The target is a methyltransferase from Actinomycetes, or possibly one domain of it. The site in question consists of beta strands and the helices and loops beside them.

Target sequence: MVAALRPGGWLLVEDADTELQPLACLDEIGPAQRRANRLRRAVRELMTRRGADLRYGRTLPRALRAAGLVDVTAAGCFPVGGVACDRLETATVRMVRGELLAAGLANDVEIDAHLAAVDAGELDLTLAPLISAWGRRPG

The starting design is a 77-residue minibinder that meets this site mainly through its first strand and second helix.

Starting sequence: MSNYDYAIIIEKDGDGKFTVDISLKDKDGNEIPLTVIKAKTEEELIEKLEEYFEKNPYYPQTIKDTLMKFLMKNLFK

Backbone model:
Amino acid sequence: MVAALRPGGWLLVEDADTELQPLACLDEIGPAQRRANRLRRAVRELMTRRGADLRYGRTLPRALRAAGLVDVTAAGCFPVGGVACDRLETATVRMVRGELLAAGLANDVEIDAHLAAVDAGELDLTLAPLISAWGRRPG
Amino acid sequence: MSNYDYAIIIEKDGDGKFTVDISLKDKDGNEIPLTVIKAKTEEELIEKLEEYFEKNPYYPQTIKDTLMKFLMKNLFK
């Protein structure tokens, strides 16, 4: 990746840092929010079992510098609430549903209840923070 | 489950021509190319990038915002 970059060129990379903000709902006011957070923990556990580094986004500036890039900086953000968060949550849960069930990390009742709550707009869902980092190849 | 993330290479050659290469890459360098955008001027690059993201609305807004802020700060000085 960096080897293909010409001198003076910029590389921008972006990755999640789930451990920086691991919750599905920041304001855990009731049973639906607690269920969402339990399910998010189950998804994080599945990702860990599959070898994902849940702190990877924070390492991007160091990785760019180690690759010889200069002028390295980064920024991060995550949304709270909105249709985009709802859609991504639904897509993610559906994508990993079979694996969650097979691993015993969640059951059908709680997954169905969670998806119904998302469809009903009952939650202010968050996403894992995305860290965007960039650096320049000297020359 | 894939560990692919967005990677964007941004270059300006000695003739002032811009290249923006957007792909999905993992930490080992495996990649899925998405687009290569070339432009002769800053205005042309902005126009092509805006058109591309309009036609491909699935990109996270953070990518669009970060790239545009980056261009204004670092290449369009």

All structures and binding effects here are computed rather than measured, and they may be mistaken. Every substitution is in the binder, and each candidate is made from, and compared with, the best design so far, called the parent.

Are glutamine in place of Tyr6 and tryptophan in place of Phe70 expected to increase the binder's affinity for the target?

Prediction: No; a decrease is expected, and the parent stays. Tyr6 makes a backbone hydrogen bond with target Glu14, and Phe70 rests against target Trp10 and Trp134. The candidate has no reliable pose. A larger ring may crowd those tryptophans, but either substitution could be responsible.

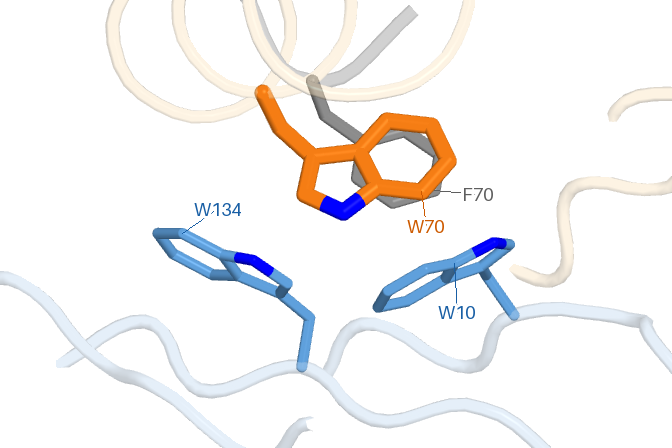
Tryptophan in place of Phe70 beside target Trp10 and Trp134, with the old side chain gray, the new one orange and target residues blue. Here and below, any dashes link polar atoms that lie close in one sampled model; the description keeps to bonds found in a majority of the models.

For binding to the target, is the candidate with lysine in place of Tyr6 and phenylalanine in place of Gln61 an upgrade or a downgrade?

Prediction: An upgrade, and it becomes the parent. Lys6 keeps the backbone bond to target Glu14, and its positive charge plausibly suits that acidic neighbor. Position 61 has no consistent target contact before or after, while binder Ile63 gains packing on target Leu12. The credit cannot be divided between the substitutions.

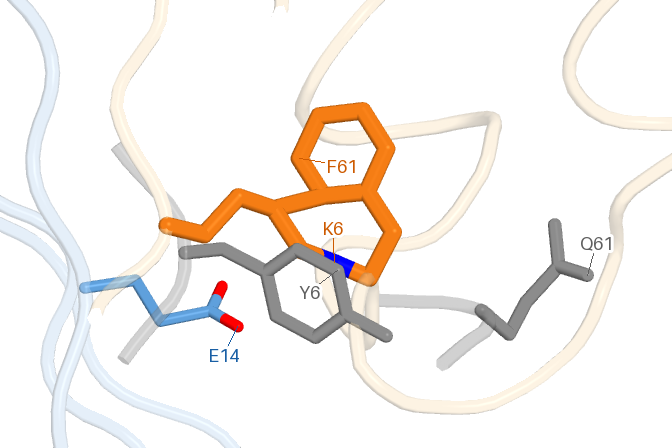
Lysine in place of Tyr6 and phenylalanine in place of Gln61, with target Glu14.

Relative to the parent, would glutamate in place of Lys6 and phenylalanine in place of Ile9 raise or lower binding?

Prediction: Neither; binding would likely be about the same, so the parent stands. Glu6 retains the backbone bond but brings a like charge near target Glu14. Phe9 extends the packing from target Leu5 to Val2 and Leu11 as well. The added packing may offset the repulsion.

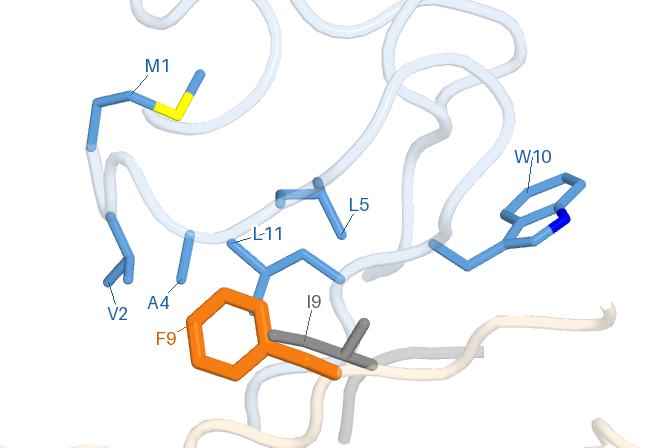
Phenylalanine in place of Ile9, with target Val2, Leu5 and Leu11.

What verdict would you give arginine in place of Ile10 and glutamine in place of Leu67?

Prediction: Strongly unfavorable; binding drops sharply, and the parent is kept. Ile10 pairs its backbone with target Trp10, whereas Leu67 has no regular target contact. No dependable pose emerges for the candidate. Replacing two hydrophobic side chains with polar ones may disturb the interface or the binder's own fold.

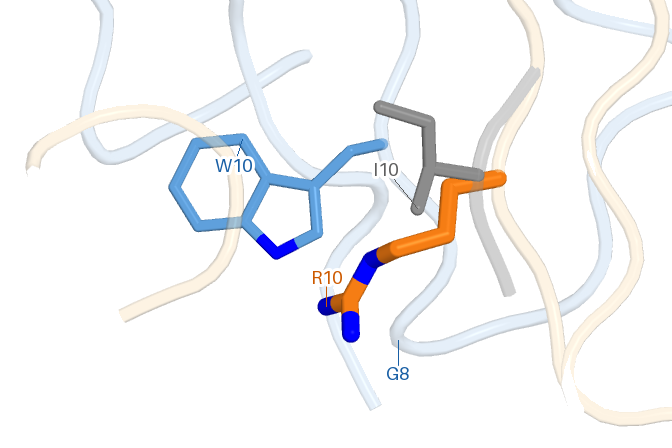
Arginine in place of Ile10, with target Gly8 and Trp10.

Are phenylalanine in place of Asp5 and leucine in place of Glu11 expected to increase affinity?

Prediction: No; a decrease is expected, and neither is adopted. Phe5 trades a like-charge encounter with target Asp15 for packing on target Met1, Val13 and Asp15. Leu11 still lies against target Leu5 and Arg6 but cannot make the glutamate's hydrogen bond to the Arg6 backbone. That loss may outweigh the new packing.

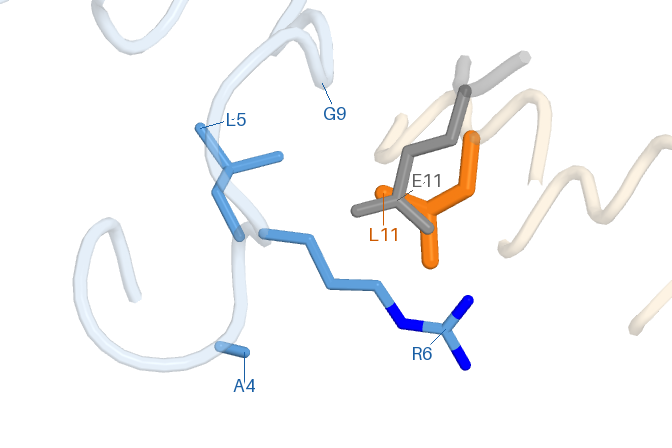
Leucine in place of Glu11, with target Leu5 and Arg6.

Is the candidate with arginine in place of Ile8 and alanine in place of Phe61 an upgrade or a downgrade for binding?

Prediction: A downgrade, leaving the parent in place. Ile8 both pairs with the backbone of target Leu12 and packs against it, while Phe61 has no lasting contact in this parent. The candidate's pose is uncertain. A long, charged side chain probably suits this greasy spot poorly, though losing the ring could also matter.

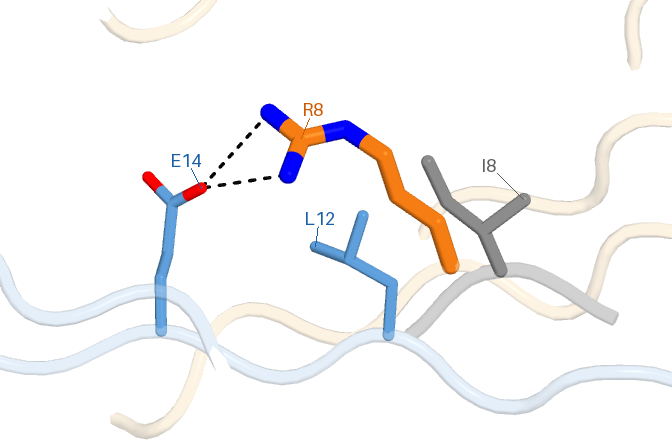
Arginine in place of Ile8, with target Leu12 and Glu14.

Would tyrosine in place of Met1 and methionine in place of Leu75 raise or lower binding relative to the parent?

Prediction: Neither; binding would likely hold steady, and the parent continues. The binder's first residue moves from target Met95 to Leu88, and position 75 only grazes target Trp10 with either side chain. Both positions seem peripheral.

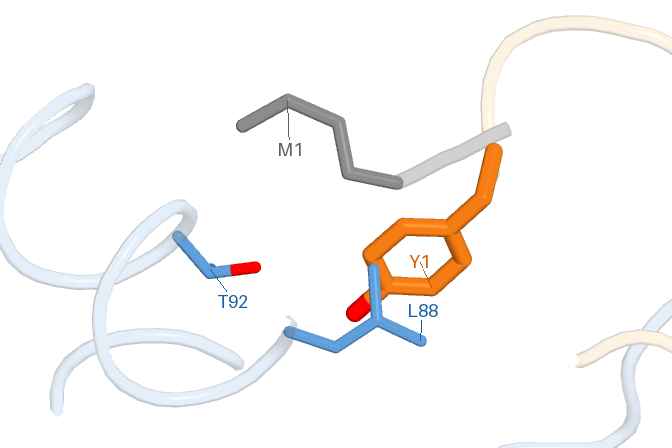
Tyrosine in place of Met1, with the old binder laid onto the new pose beside target Leu88 and Thr92.

What is the verdict on valine in place of Ile8 and leucine in place of Ile63?

Prediction: Strongly favorable; binding rises greatly, and this is the new parent. Val8 preserves the backbone bond and packing with target Leu12. Leu63 merely brushes target Leu12 and Glu14, where isoleucine packs on both and bonds to Glu14 through its backbone. Elsewhere, binder Ile10 gains packing on target Trp10, binder Phe70 on target Leu12, and binder Tyr58 on target Arg87. Together, the substitutions may let the strand and helix settle more snugly.

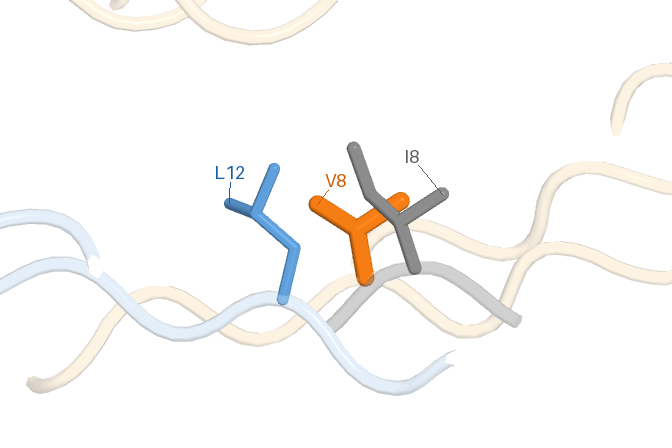
Valine in place of Ile8, with target Leu12.

Are glutamate in place of Val8 and phenylalanine in place of Ile10 expected to increase affinity?

Prediction: No; a large decrease is expected, so the parent remains. Glu8 leaves target Leu12 for Leu11, and Phe10 leaves target Trp10 for Leu5 and Arg6. Binder Ala7 and Ile9 take over their backbone bonds, and binder Lys6 loses its backbone bond and a salt bridge to target Glu14. The strand has apparently slipped by one residue, turning its side chains toward different partners.

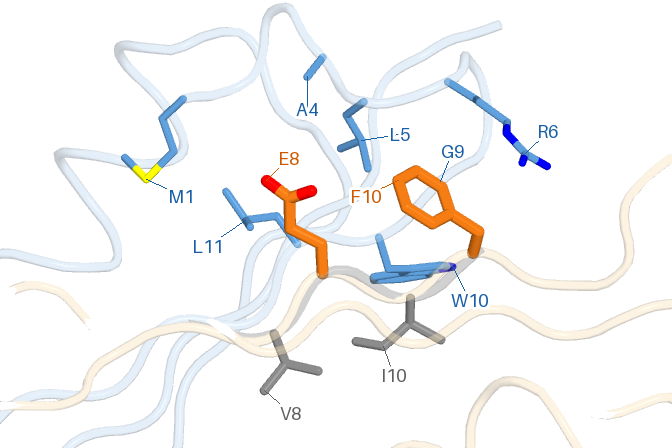
Phenylalanine in place of Ile10 and glutamate in place of Val8, with target Leu5, Arg6, Trp10 and Leu11.

For binding, is the candidate with isoleucine in place of Glu31 and leucine in place of Phe61 an upgrade or a downgrade?

Prediction: A downgrade, and it is set aside. In this parent, Phe61 nestles among target Pro79, Ala84, Leu88 and Leu127, a nonpolar patch that the smaller leucine fails to hold. Ile31 also swaps a hydrogen bond to the backbone of target Met1 for packing. Either loss could contribute.

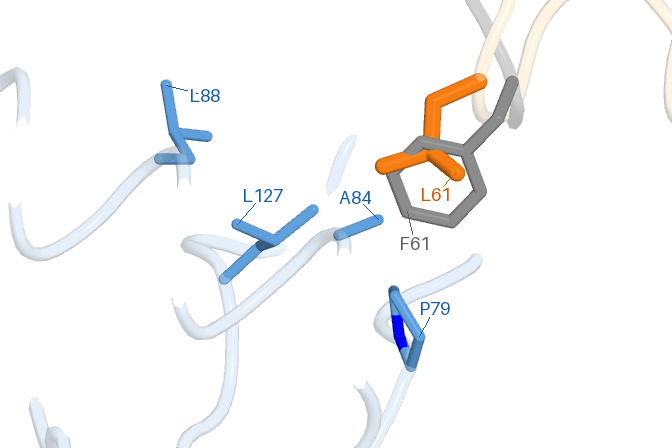
Leucine in place of Phe61, with target Pro79, Ala84, Leu88 and Leu127.

Compared with the parent, would valine in place of Ile9 and leucine in place of Phe70 raise or lower binding?

Prediction: Lower it, most likely, so the parent is retained. Position 9 touches the target only lightly either way. Phe70 spans target Trp10, Leu12 and Trp134, but leucine reaches only Trp134, and binder Asn74 also loses target Trp10. A flat ring seems to cover this surface better.

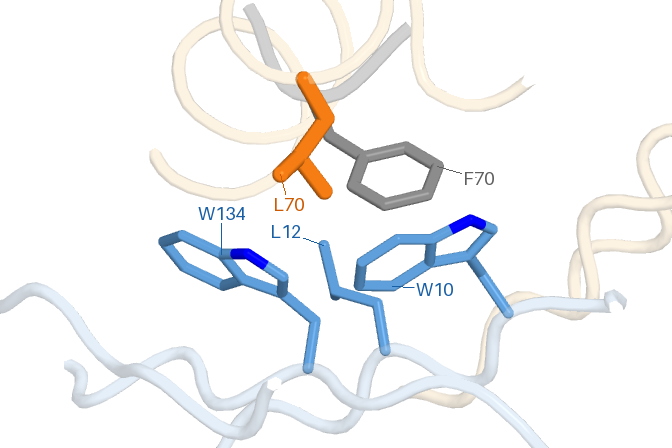
Leucine in place of Phe70, with target Trp10, Leu12 and Trp134.

What verdict would you give phenylalanine in place of Leu67 and isoleucine in place of Asn74?

Prediction: Strongly unfavorable; binding falls steeply, and the parent stays. Position 67 skims target Leu12 in both designs, while Ile74 gives up the asparagine's packing on target Trp10. Binder Ile10 loses that tryptophan too, and binder Thr62 loses its hydrogen bond to target Glu14. Such scattered losses suggest that the pair disturbs how the helix sits.

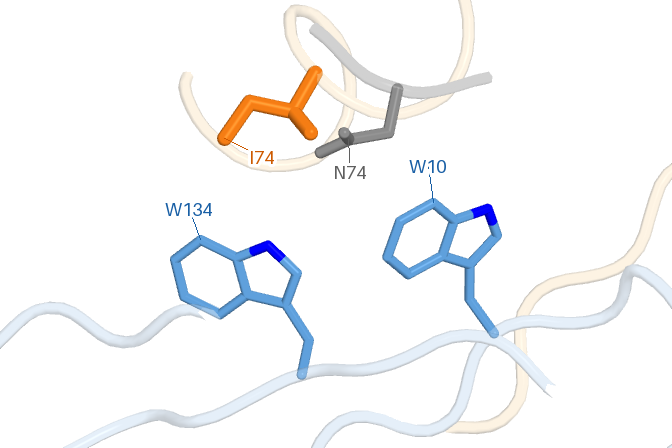
Isoleucine in place of Asn74, with target Trp10 and Trp134.

Are alanine in place of Glu11 and tyrosine in place of Phe70 expected to increase affinity?

Prediction: No; a large decrease is expected, and both are dropped. Ala11 loses the packing and hydrogen bond with target Arg6, although binder Asp13 gains a salt bridge there. Tyr70 keeps the phenylalanine's partners, but binder Ile10 no longer packs on target Trp10. The lost Arg6 contacts may be costly, as may a hydroxyl among hydrophobic residues.

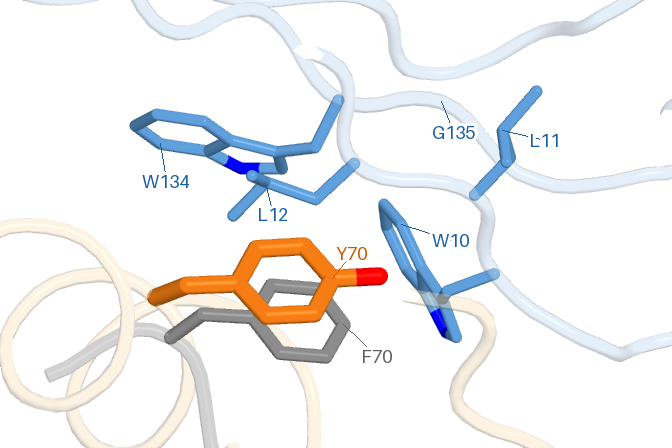
Tyrosine in place of Phe70, with target Trp10, Leu12 and Trp134.

Is the candidate with phenylalanine in place of Tyr4 and glutamate in place of Lys6 an upgrade or a downgrade for binding?

Prediction: A downgrade; the parent stands. Either ring at position 4 scarcely reaches target Asp15. Glu6 keeps the backbone bond to target Glu14 but replaces a salt bridge with like-charge proximity. Repulsion is a plausible cause, here without the extra Phe9 packing that accompanies the earlier Glu6.

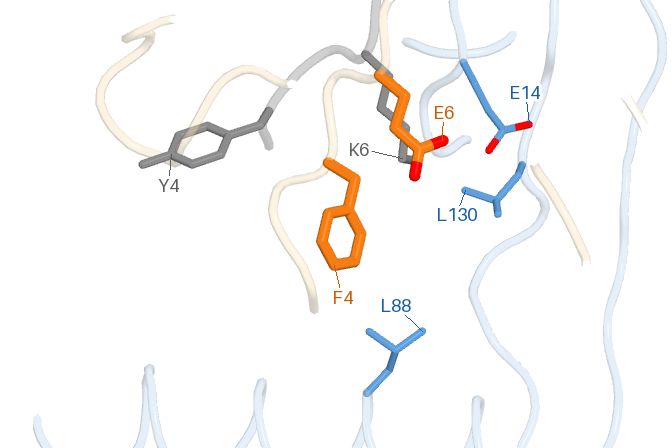
Glutamate in place of Lys6 and phenylalanine in place of Tyr4, with target Glu14, Leu88 and Leu130.

Would glutamate in place of Met1 and leucine in place of Ala7 raise or lower binding relative to the parent?

Prediction: Lower it, most likely, and the parent is kept. Met1 has no stable partner in this parent, and Glu1 only brushes target Thr92. Leu7 turns a faint touch on target Val13 into packing, while binder Tyr58 loses target Arg87. These contacts do not clearly explain the decline.

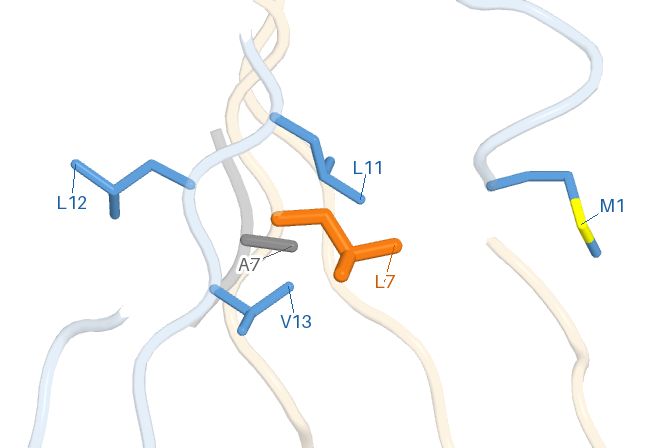
Leucine in place of Ala7, with target Leu11, Leu12 and Val13.

What is the verdict on glutamine in place of Glu11 and threonine in place of Phe70?

Prediction: Unfavorable; binding goes down, and the parent remains. Gln11 preserves the hydrogen bond to the backbone of target Arg6, but Thr70 abandons target Trp10, Leu12 and Trp134. The pose shifts, weakening the packing of binder Ile10, Tyr58 and Phe61. The missing ring is the likelier cause.

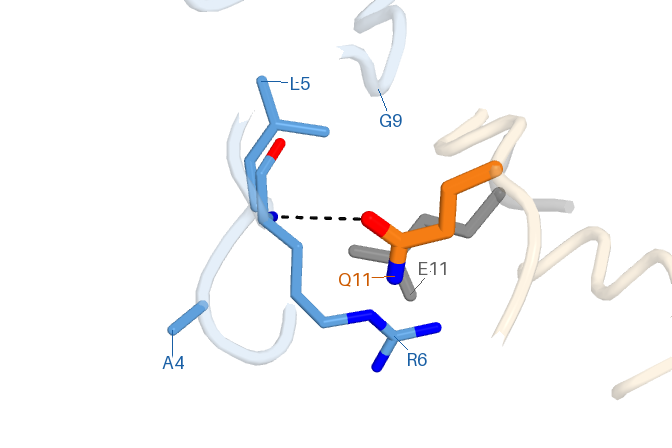
Glutamine in place of Glu11, with target Leu5 and Arg6.

Are phenylalanine in place of Asp5 and isoleucine in place of Leu75 expected to increase affinity?

Prediction: Yes, an increase is expected, and this becomes the parent. Phe5 removes the like charge near target Asp15 and packs on target Val13, Asp15 and Tyr56, while position 75 still just grazes target Trp10. Binder Thr66 gains a hydrogen bond to target Glu14 as binder Lys6 loses its salt bridge. Phe5 probably drives the gain, hinting that Leu11 is the liability in the earlier pairing, although the parents differ.

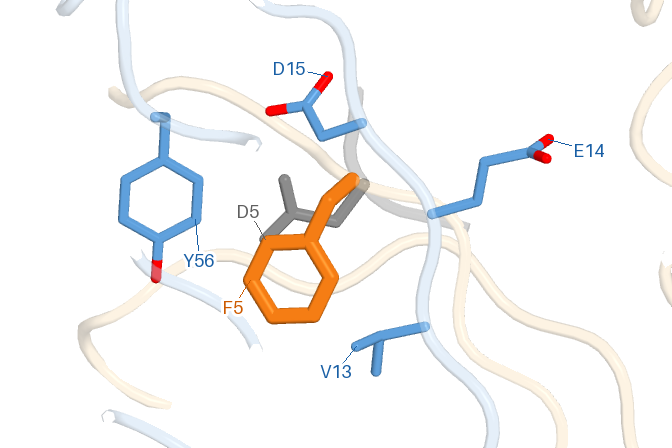
Phenylalanine in place of Asp5, with target Val13, Asp15 and Tyr56.

For binding, is the candidate with valine in place of Thr62 and histidine in place of Asn74 an upgrade or a downgrade?

Prediction: A downgrade, so neither is carried forward. Val62 keeps the packing on target Cys77 and Leu130 and adds Pro79, but lacks the hydroxyl that bonds to target Glu14. His74 lies against target Trp10, as asparagine does. The lost hydrogen bond seems the likelier cost.

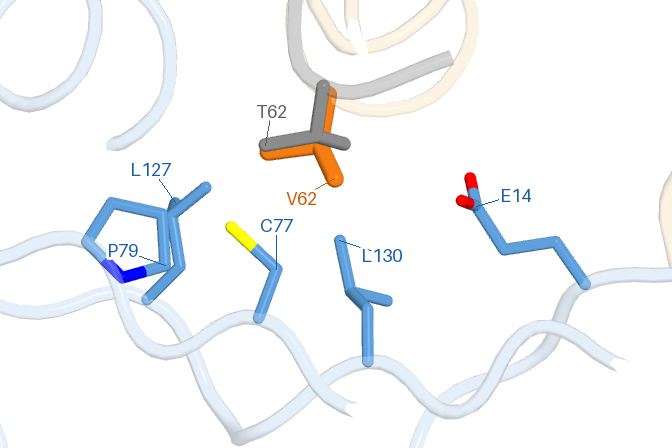
Valine in place of Thr62, with target Glu14, Cys77, Pro79 and Leu130.

The best design overall carries Phe5, Lys6, Val8, Phe61, Leu63 and Ile75. It is predicted to bind far better than the starting design, with a confidently modelled interface.

Final sequence: MSNYFKAVIIEKDGDGKFTVDISLKDKDGNEIPLTVIKAKTEEELIEKLEEYFEKNPYYPFTLKDTLMKFLMKNIFK

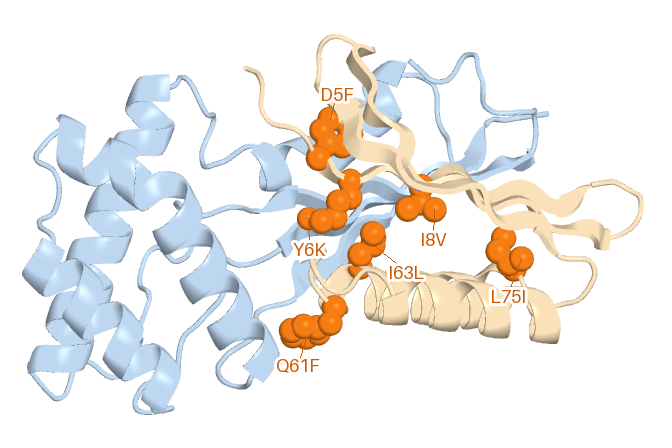
The final complex, with the target pale blue, the binder pale orange and side chains that differ from the start as orange spheres.

What does this target want from a binder?

The predictions favor a strand whose positions 6, 8 and 10 pair with the backbones of target Glu14, Leu12 and Trp10. Lysine suits position 6, and branched hydrophobic residues suit 8 and 10, particularly Val8 together with Leu63. On either side, the models favor an aromatic ring at 5 against target Val13 and Tyr56, and a side chain at 11 that can hydrogen-bond to the backbone of target Arg6.

On the binder's helix, they favor phenylalanine at 61 against target Pro79 and Ala84, and at 70 across target Trp10, Leu12 and Trp134. Threonines at 62 and 66 supply hydrogen bonds to target Glu14, and Asn74 rests on target Trp10.

Since every substitution comes with a partner, these preferences are inferences. The predictions argue against acidic residues facing target Glu14 and Asp15, charged residues at binder positions 8 and 10, and replacing Phe70 with something either smaller or bulkier.